The target is the sulfur carrier subunit of molybdopterin synthase from Arcobacteraceae: MAKVYIPRTLRLFTNGDFEIILGGEKISDVVSNLVGKYQDLENYIFTNEGRLKSFVNIYLNEEDIKRLDNLETKVYDDDKILLVPSITD

The starting binder is a nanobody: QVQLQESGGGLVQPGGSLRLSCAASGDISRFIEMGWYRQSPGKQRELVATIEMGGGTYHVYSVKGRFTISRENAKNAWYLQMNSLKPEDTGVYYCHAKTFRYGESWGQGTQVTVSS

The site on the target spans a strand surface (Y5, Y59, K80, L82, V84, P85), helical residues (R8, T9, R11, R67) and loop residues (P7, F18, N61, E62, E63, I87). Every structure and outcome here is computed rather than measured. Numbering runs sequentially along each chain and follows no antibody scheme. Mutations are always in the binder, and each variant is compared with the template, the best design so far.

Any binding penalty from E33Y?

Prediction: Yes, a large one. E33 in CDR1 forms salt bridges with target R8 and R11. With tyrosine, the binder cannot be placed reliably, probably because a bulky, neutral ring cannot balance those positive charges.

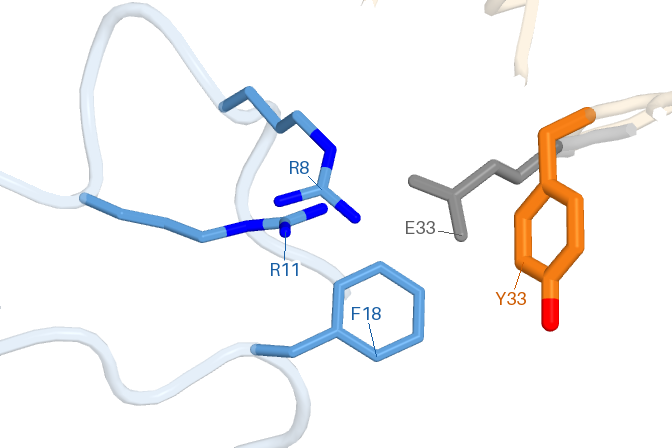
E33Y beside target R8, R11 and F18, with the old side chain gray, the new one orange and target residues blue. Throughout, dashed lines are the polar contacts of just the one model drawn; only those that persist from model to model count as bonds in the text.

Would one expect the T50N variant to bind less well than the template?

Prediction: Yes, much weaker binding is expected. T50 in CDR2 hydrogen-bonds to target R8, whereas the variant has no dependable pose. Asparagine can also hydrogen-bond, so threonine's particular reach and shape seem to matter.

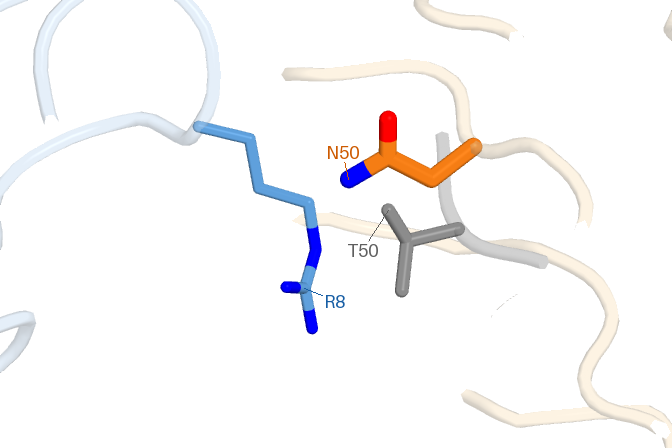
T50N beside target R8.

How does predicted affinity change with G55A?

Prediction: It falls. G55 in CDR2 only grazes target I87, yet adding a methyl group leaves the binding mode uncertain. The loop may need glycine's small size or backbone freedom.

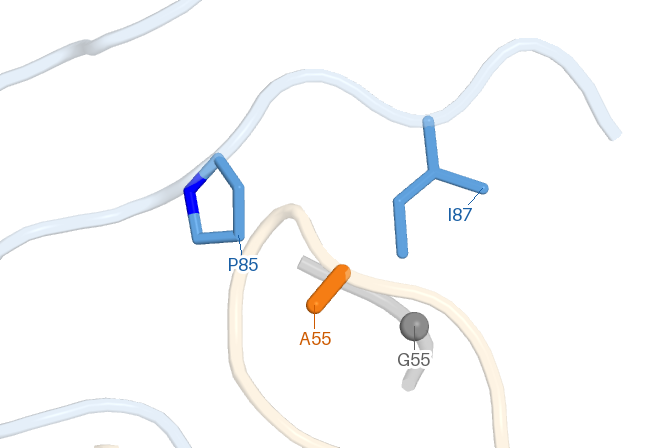
G55A near target P85 and I87.

Were the binder to carry F100H, how would it fare?

Prediction: Likely far worse than the template. F100 in CDR3 rests against target N61, E62, K80 and L82, and its backbone hydrogen-bonds to K80. No convincing complex emerges with histidine, whose smaller, more polar ring presumably fills this spot poorly.

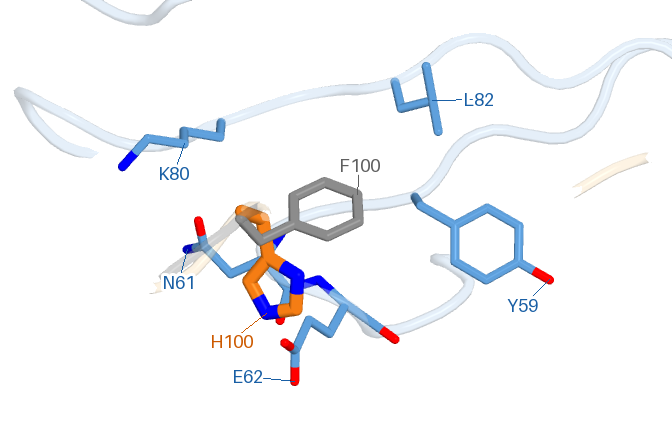
F100H laid onto the template's pose, among target Y59, N61, E62, K80 and L82.

What is the binding consequence of G54Y?

Prediction: Greatly reduced binding. G54 in CDR2 brushes target V84 and I87, and the tyrosine variant finds no settled position. A large ring may crowd the surface or distort the loop.

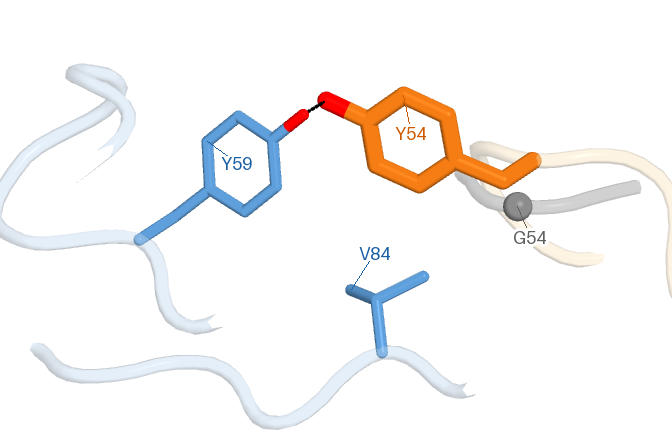
G54Y near target Y59 and V84.

Suppose we swap in F100D. Is that an upgrade for binding?

Prediction: No, a steep downgrade, with no reliable pose. Aspartate removes the ring that lies against target L82 and brings negative charge near target E62. Together with the histidine result, this suggests a need for a large, nonpolar side chain.

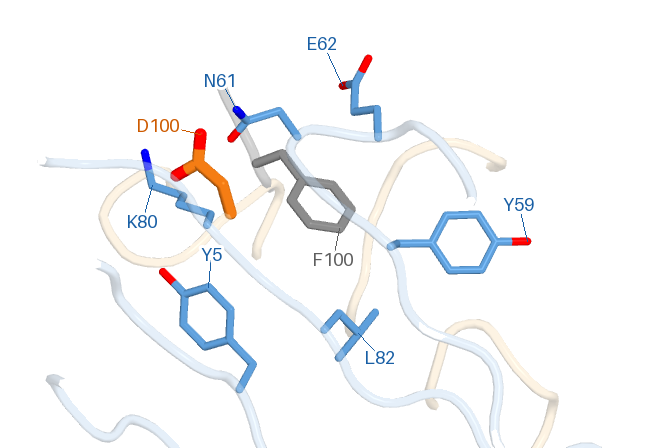
F100D laid onto the template's pose, among target Y5, Y59, N61, E62, K80 and L82.

Does I32F carry a binding penalty?

Prediction: Yes, a heavy one. I32 in CDR1 nestles against target Y5, F18 and L82. Phenylalanine is also hydrophobic, but the variant's placement becomes uncertain, perhaps because the space suits a compact, branched side chain.

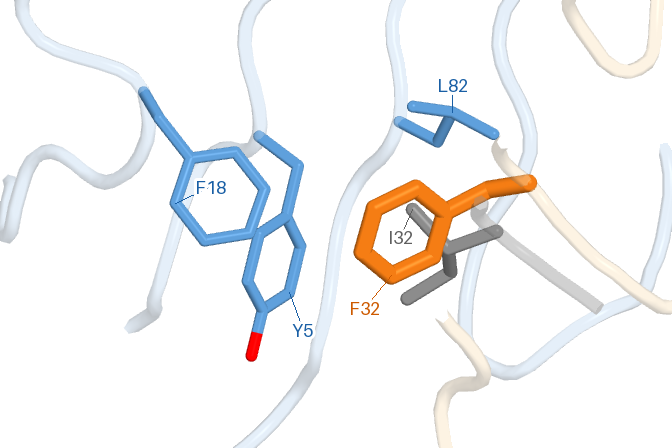
I32F beside target Y5, F18 and L82.

Should we anticipate weaker binding from G54A with Y58N?

Prediction: Yes, weaker binding is anticipated, and the pose is unresolved. In the template's CDR2, G54 skims target V84 and I87, while Y58 lies against target R8. Either the added methyl or the lost ring could be responsible.

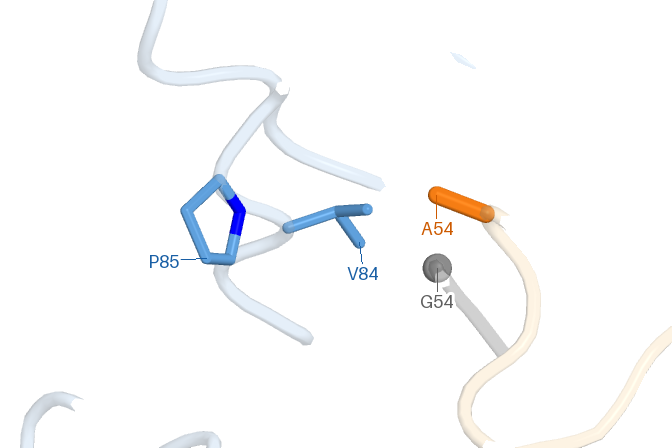
G54A near target V84 and P85.

What happens to predicted affinity with K98F?

Prediction: It rises. K98 in CDR3 leans on target Y5 and F18, and phenylalanine keeps both partners. An uncharged ring plausibly suits these two aromatics better than a flexible, charged chain does. K98F joins the template.

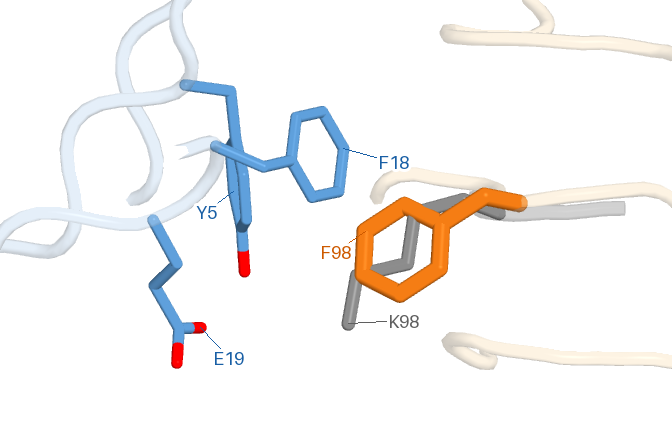
K98F beside target Y5, F18 and E19.

How would a binder carrying M53L and F98L fare?

Prediction: Likely far worse than the template. Leucine at 53, in CDR2, keeps methionine's contacts with target Y59 and L82, and leucine at 98 still meets target Y5 and F18. Unchanged partners do not explain the drop, and this variant alone cannot separate the two mutations.

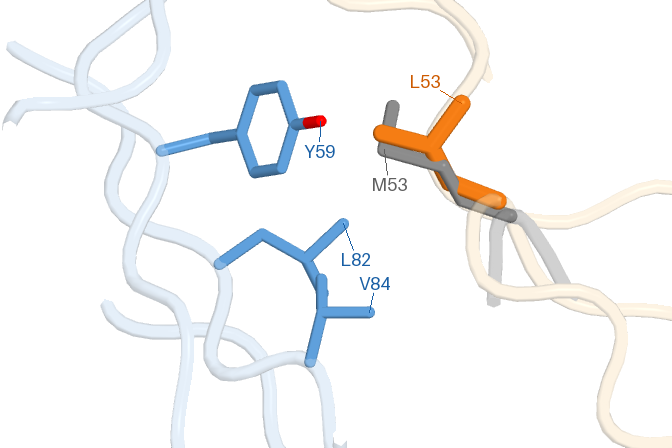
M53L beside target Y59, L82 and V84.

In short, what do I32P and Y58G together do to binding?

Prediction: They sharply reduce it, leaving no trustworthy pose. Proline constrains the backbone where I32 meets target Y5, F18 and L82, while glycine removes the ring beside target R8. Either could be costly.

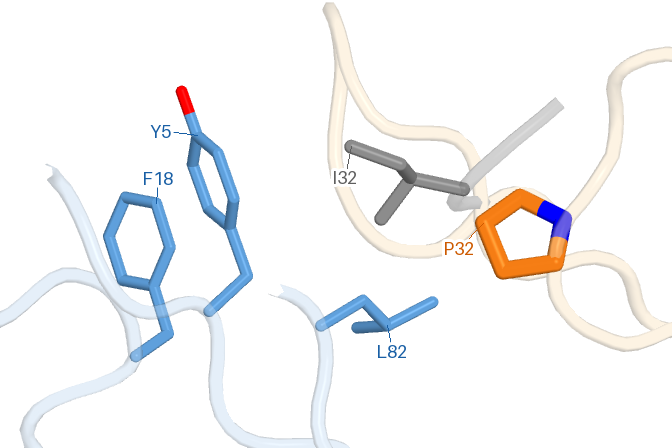
I32P beside target Y5, F18 and L82.

Suppose we try R30K. Would that be an upgrade?

Prediction: Yes, an upgrade in binding. R30 in CDR1 lies against target E62 and forms a salt bridge with it. Lysine stays against E62 but without the bridge, so the contacts do not account for the gain. R30K is carried forward.

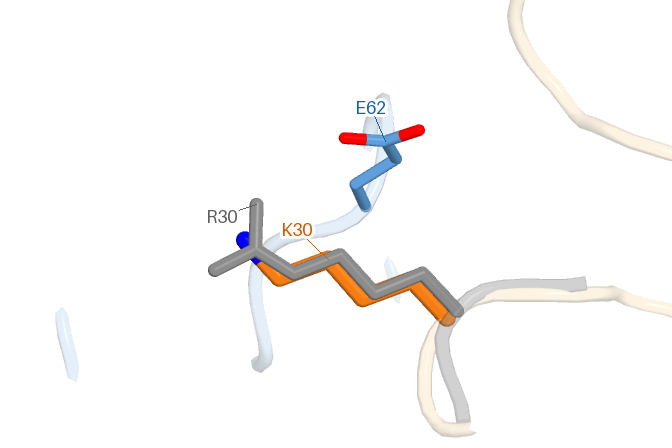
R30K beside target E62.

Any binding penalty from M53L alone?

Prediction: None, and no bonus either. Leucine retains the contacts with target Y59 and L82 and adds target V84, but the template keeps methionine. This points to F98L as the likelier cause of the earlier pair's loss, suggesting that position 98 needs more than hydrophobicity.

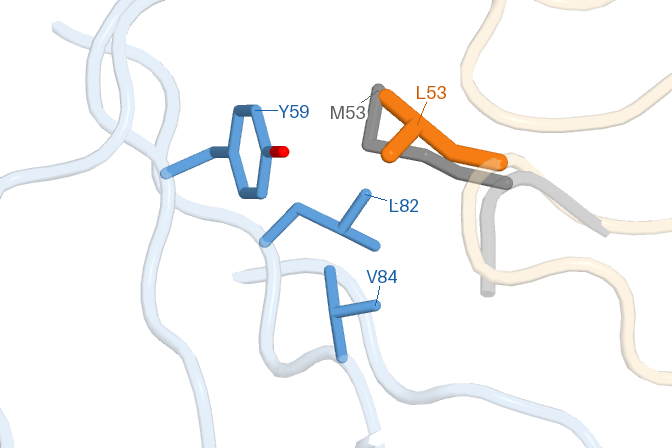
M53L beside target Y59, L82 and V84.

Would one expect the E52F variant to bind less well?

Prediction: Yes, much less well. E52 in CDR2 sits against target P7 and hydrogen-bonds to the backbone of target R8. A phenylalanine side chain cannot hydrogen-bond and adds bulk, which may be why the variant cannot be placed with confidence.

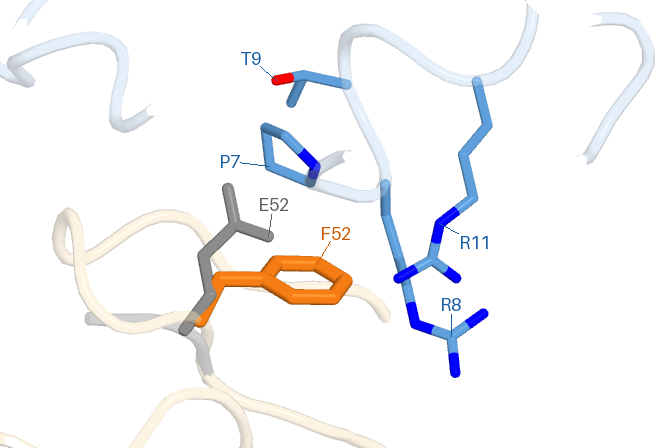
E52F laid onto the template's pose, near target P7, R8, T9 and R11.

How does predicted affinity respond to R101K?

Prediction: It holds about steady. R101 in CDR3 starts out against target E62, but in the current template it merely grazes target K80. Lysine makes no lasting contact, so little seems to be at stake. The template keeps arginine.

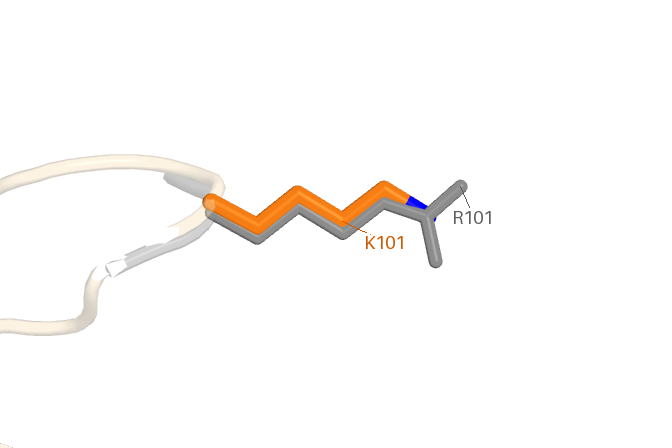
R101K, with no target residue close enough to be drawn.

Were the binder to carry G54Y and F98W, how would it compare?

Prediction: Likely far worse, with no clear binding mode. Tyrosine replaces a glycine that skims target V84, P85 and I87, and tryptophan enlarges the ring facing target Y5 and F18. G54Y is already very costly alone, so we cannot judge tryptophan from this.

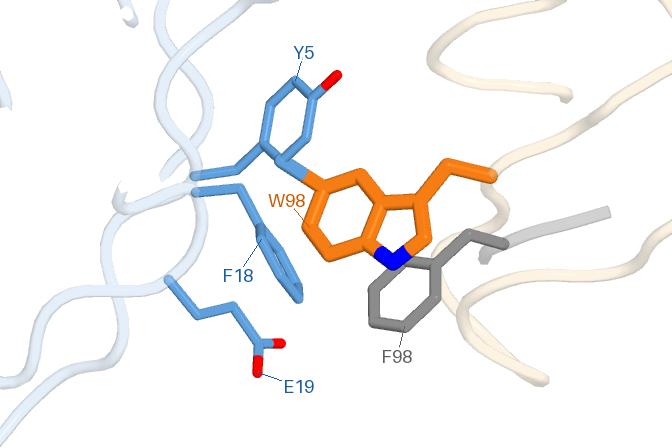
F98W beside target Y5, F18 and E19.

What does G55V mean for binding?

Prediction: Strongly reduced binding. Glycine's light touch on target I87 gives way to an uncertain pose. Valine costs more than alanine did in the earlier template, consistent with a position that has little tolerance for a side chain.

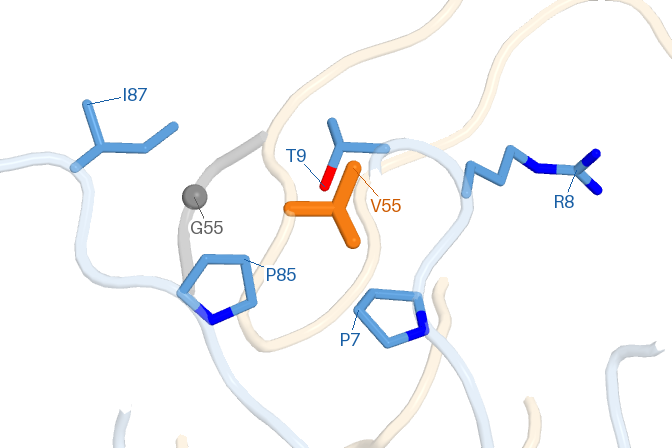
G55V laid onto the template's pose, near target P7, R8, T9, P85 and I87.

Suppose we swap in M53L and G56Q. Is that an upgrade?

Prediction: Yes, binding improves. L53 again meets target Y59, L82 and V84. In the same loop, G56 only brushes target I87, whereas glutamine lightly reaches target T9 and P85 as well. Since M53L alone makes little difference, G56Q probably supplies the gain, alone or in concert with it, though such faint contacts explain little. Both mutations are kept.

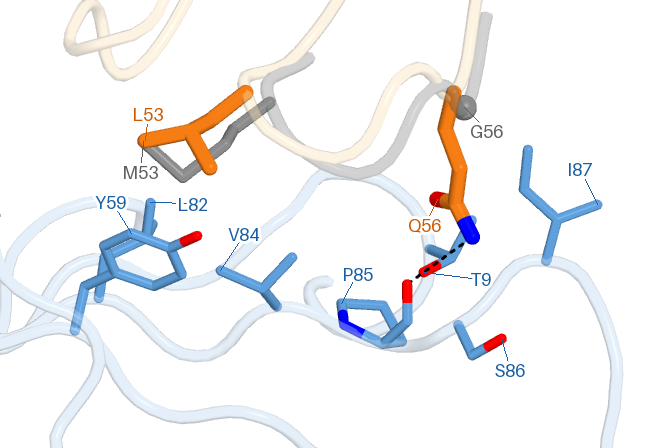
M53L and G56Q among target T9, Y59, L82, V84, P85, S86 and I87.

The best design overall carries R30K, M53L, G56Q and K98F, has a confidently modelled interface, and is predicted to bind far better than the start: QVQLQESGGGLVQPGGSLRLSCAASGDISKFIEMGWYRQSPGKQRELVATIELGGQTYHVYSVKGRFTISRENAKNAWYLQMNSLKPEDTGVYYCHAFTFRYGESWGQGTQVTVSS

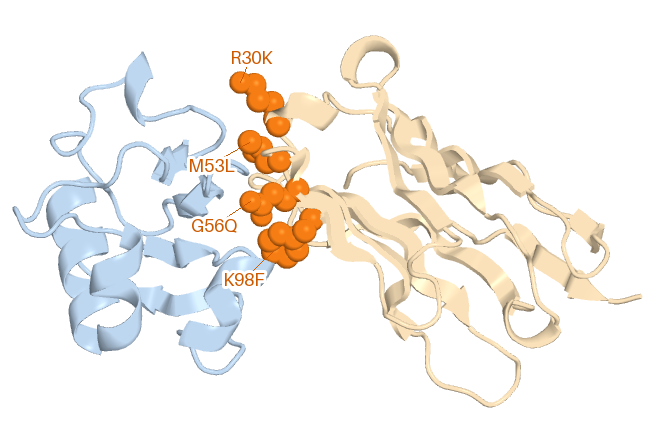
The final complex, with the target pale blue, the binder pale orange and the side chains that differ from the start as orange spheres.

So what does this target want from a binder? The predictions favor well-fitted hydrophobic side chains over target Y5, F18, Y59 and L82: isoleucine at binder position 32, leucine or methionine at 53, and phenylalanine at 98 and 100. Around target R8, they favor E33 for a salt bridge, T50 for a hydrogen bond and E52 for a hydrogen bond to the backbone. Y58 also lies against that arginine and seems worth keeping, although it is only ever changed alongside another residue.

Elsewhere, the predictions prefer lysine at 30, which in the final model hydrogen-bonds to the backbone of target E62 despite the like charge of target R67 nearby. They favor glutamine at 56 in the company of L53, and accept either arginine or lysine at 101. They weigh against aromatic rings at 32, 33 and 52, asparagine at 50, polar replacements at 100 and probably leucine at 98. They also favor leaving glycine at 54 and 55, where the target is only lightly touched yet every variant with an added side chain fares worse.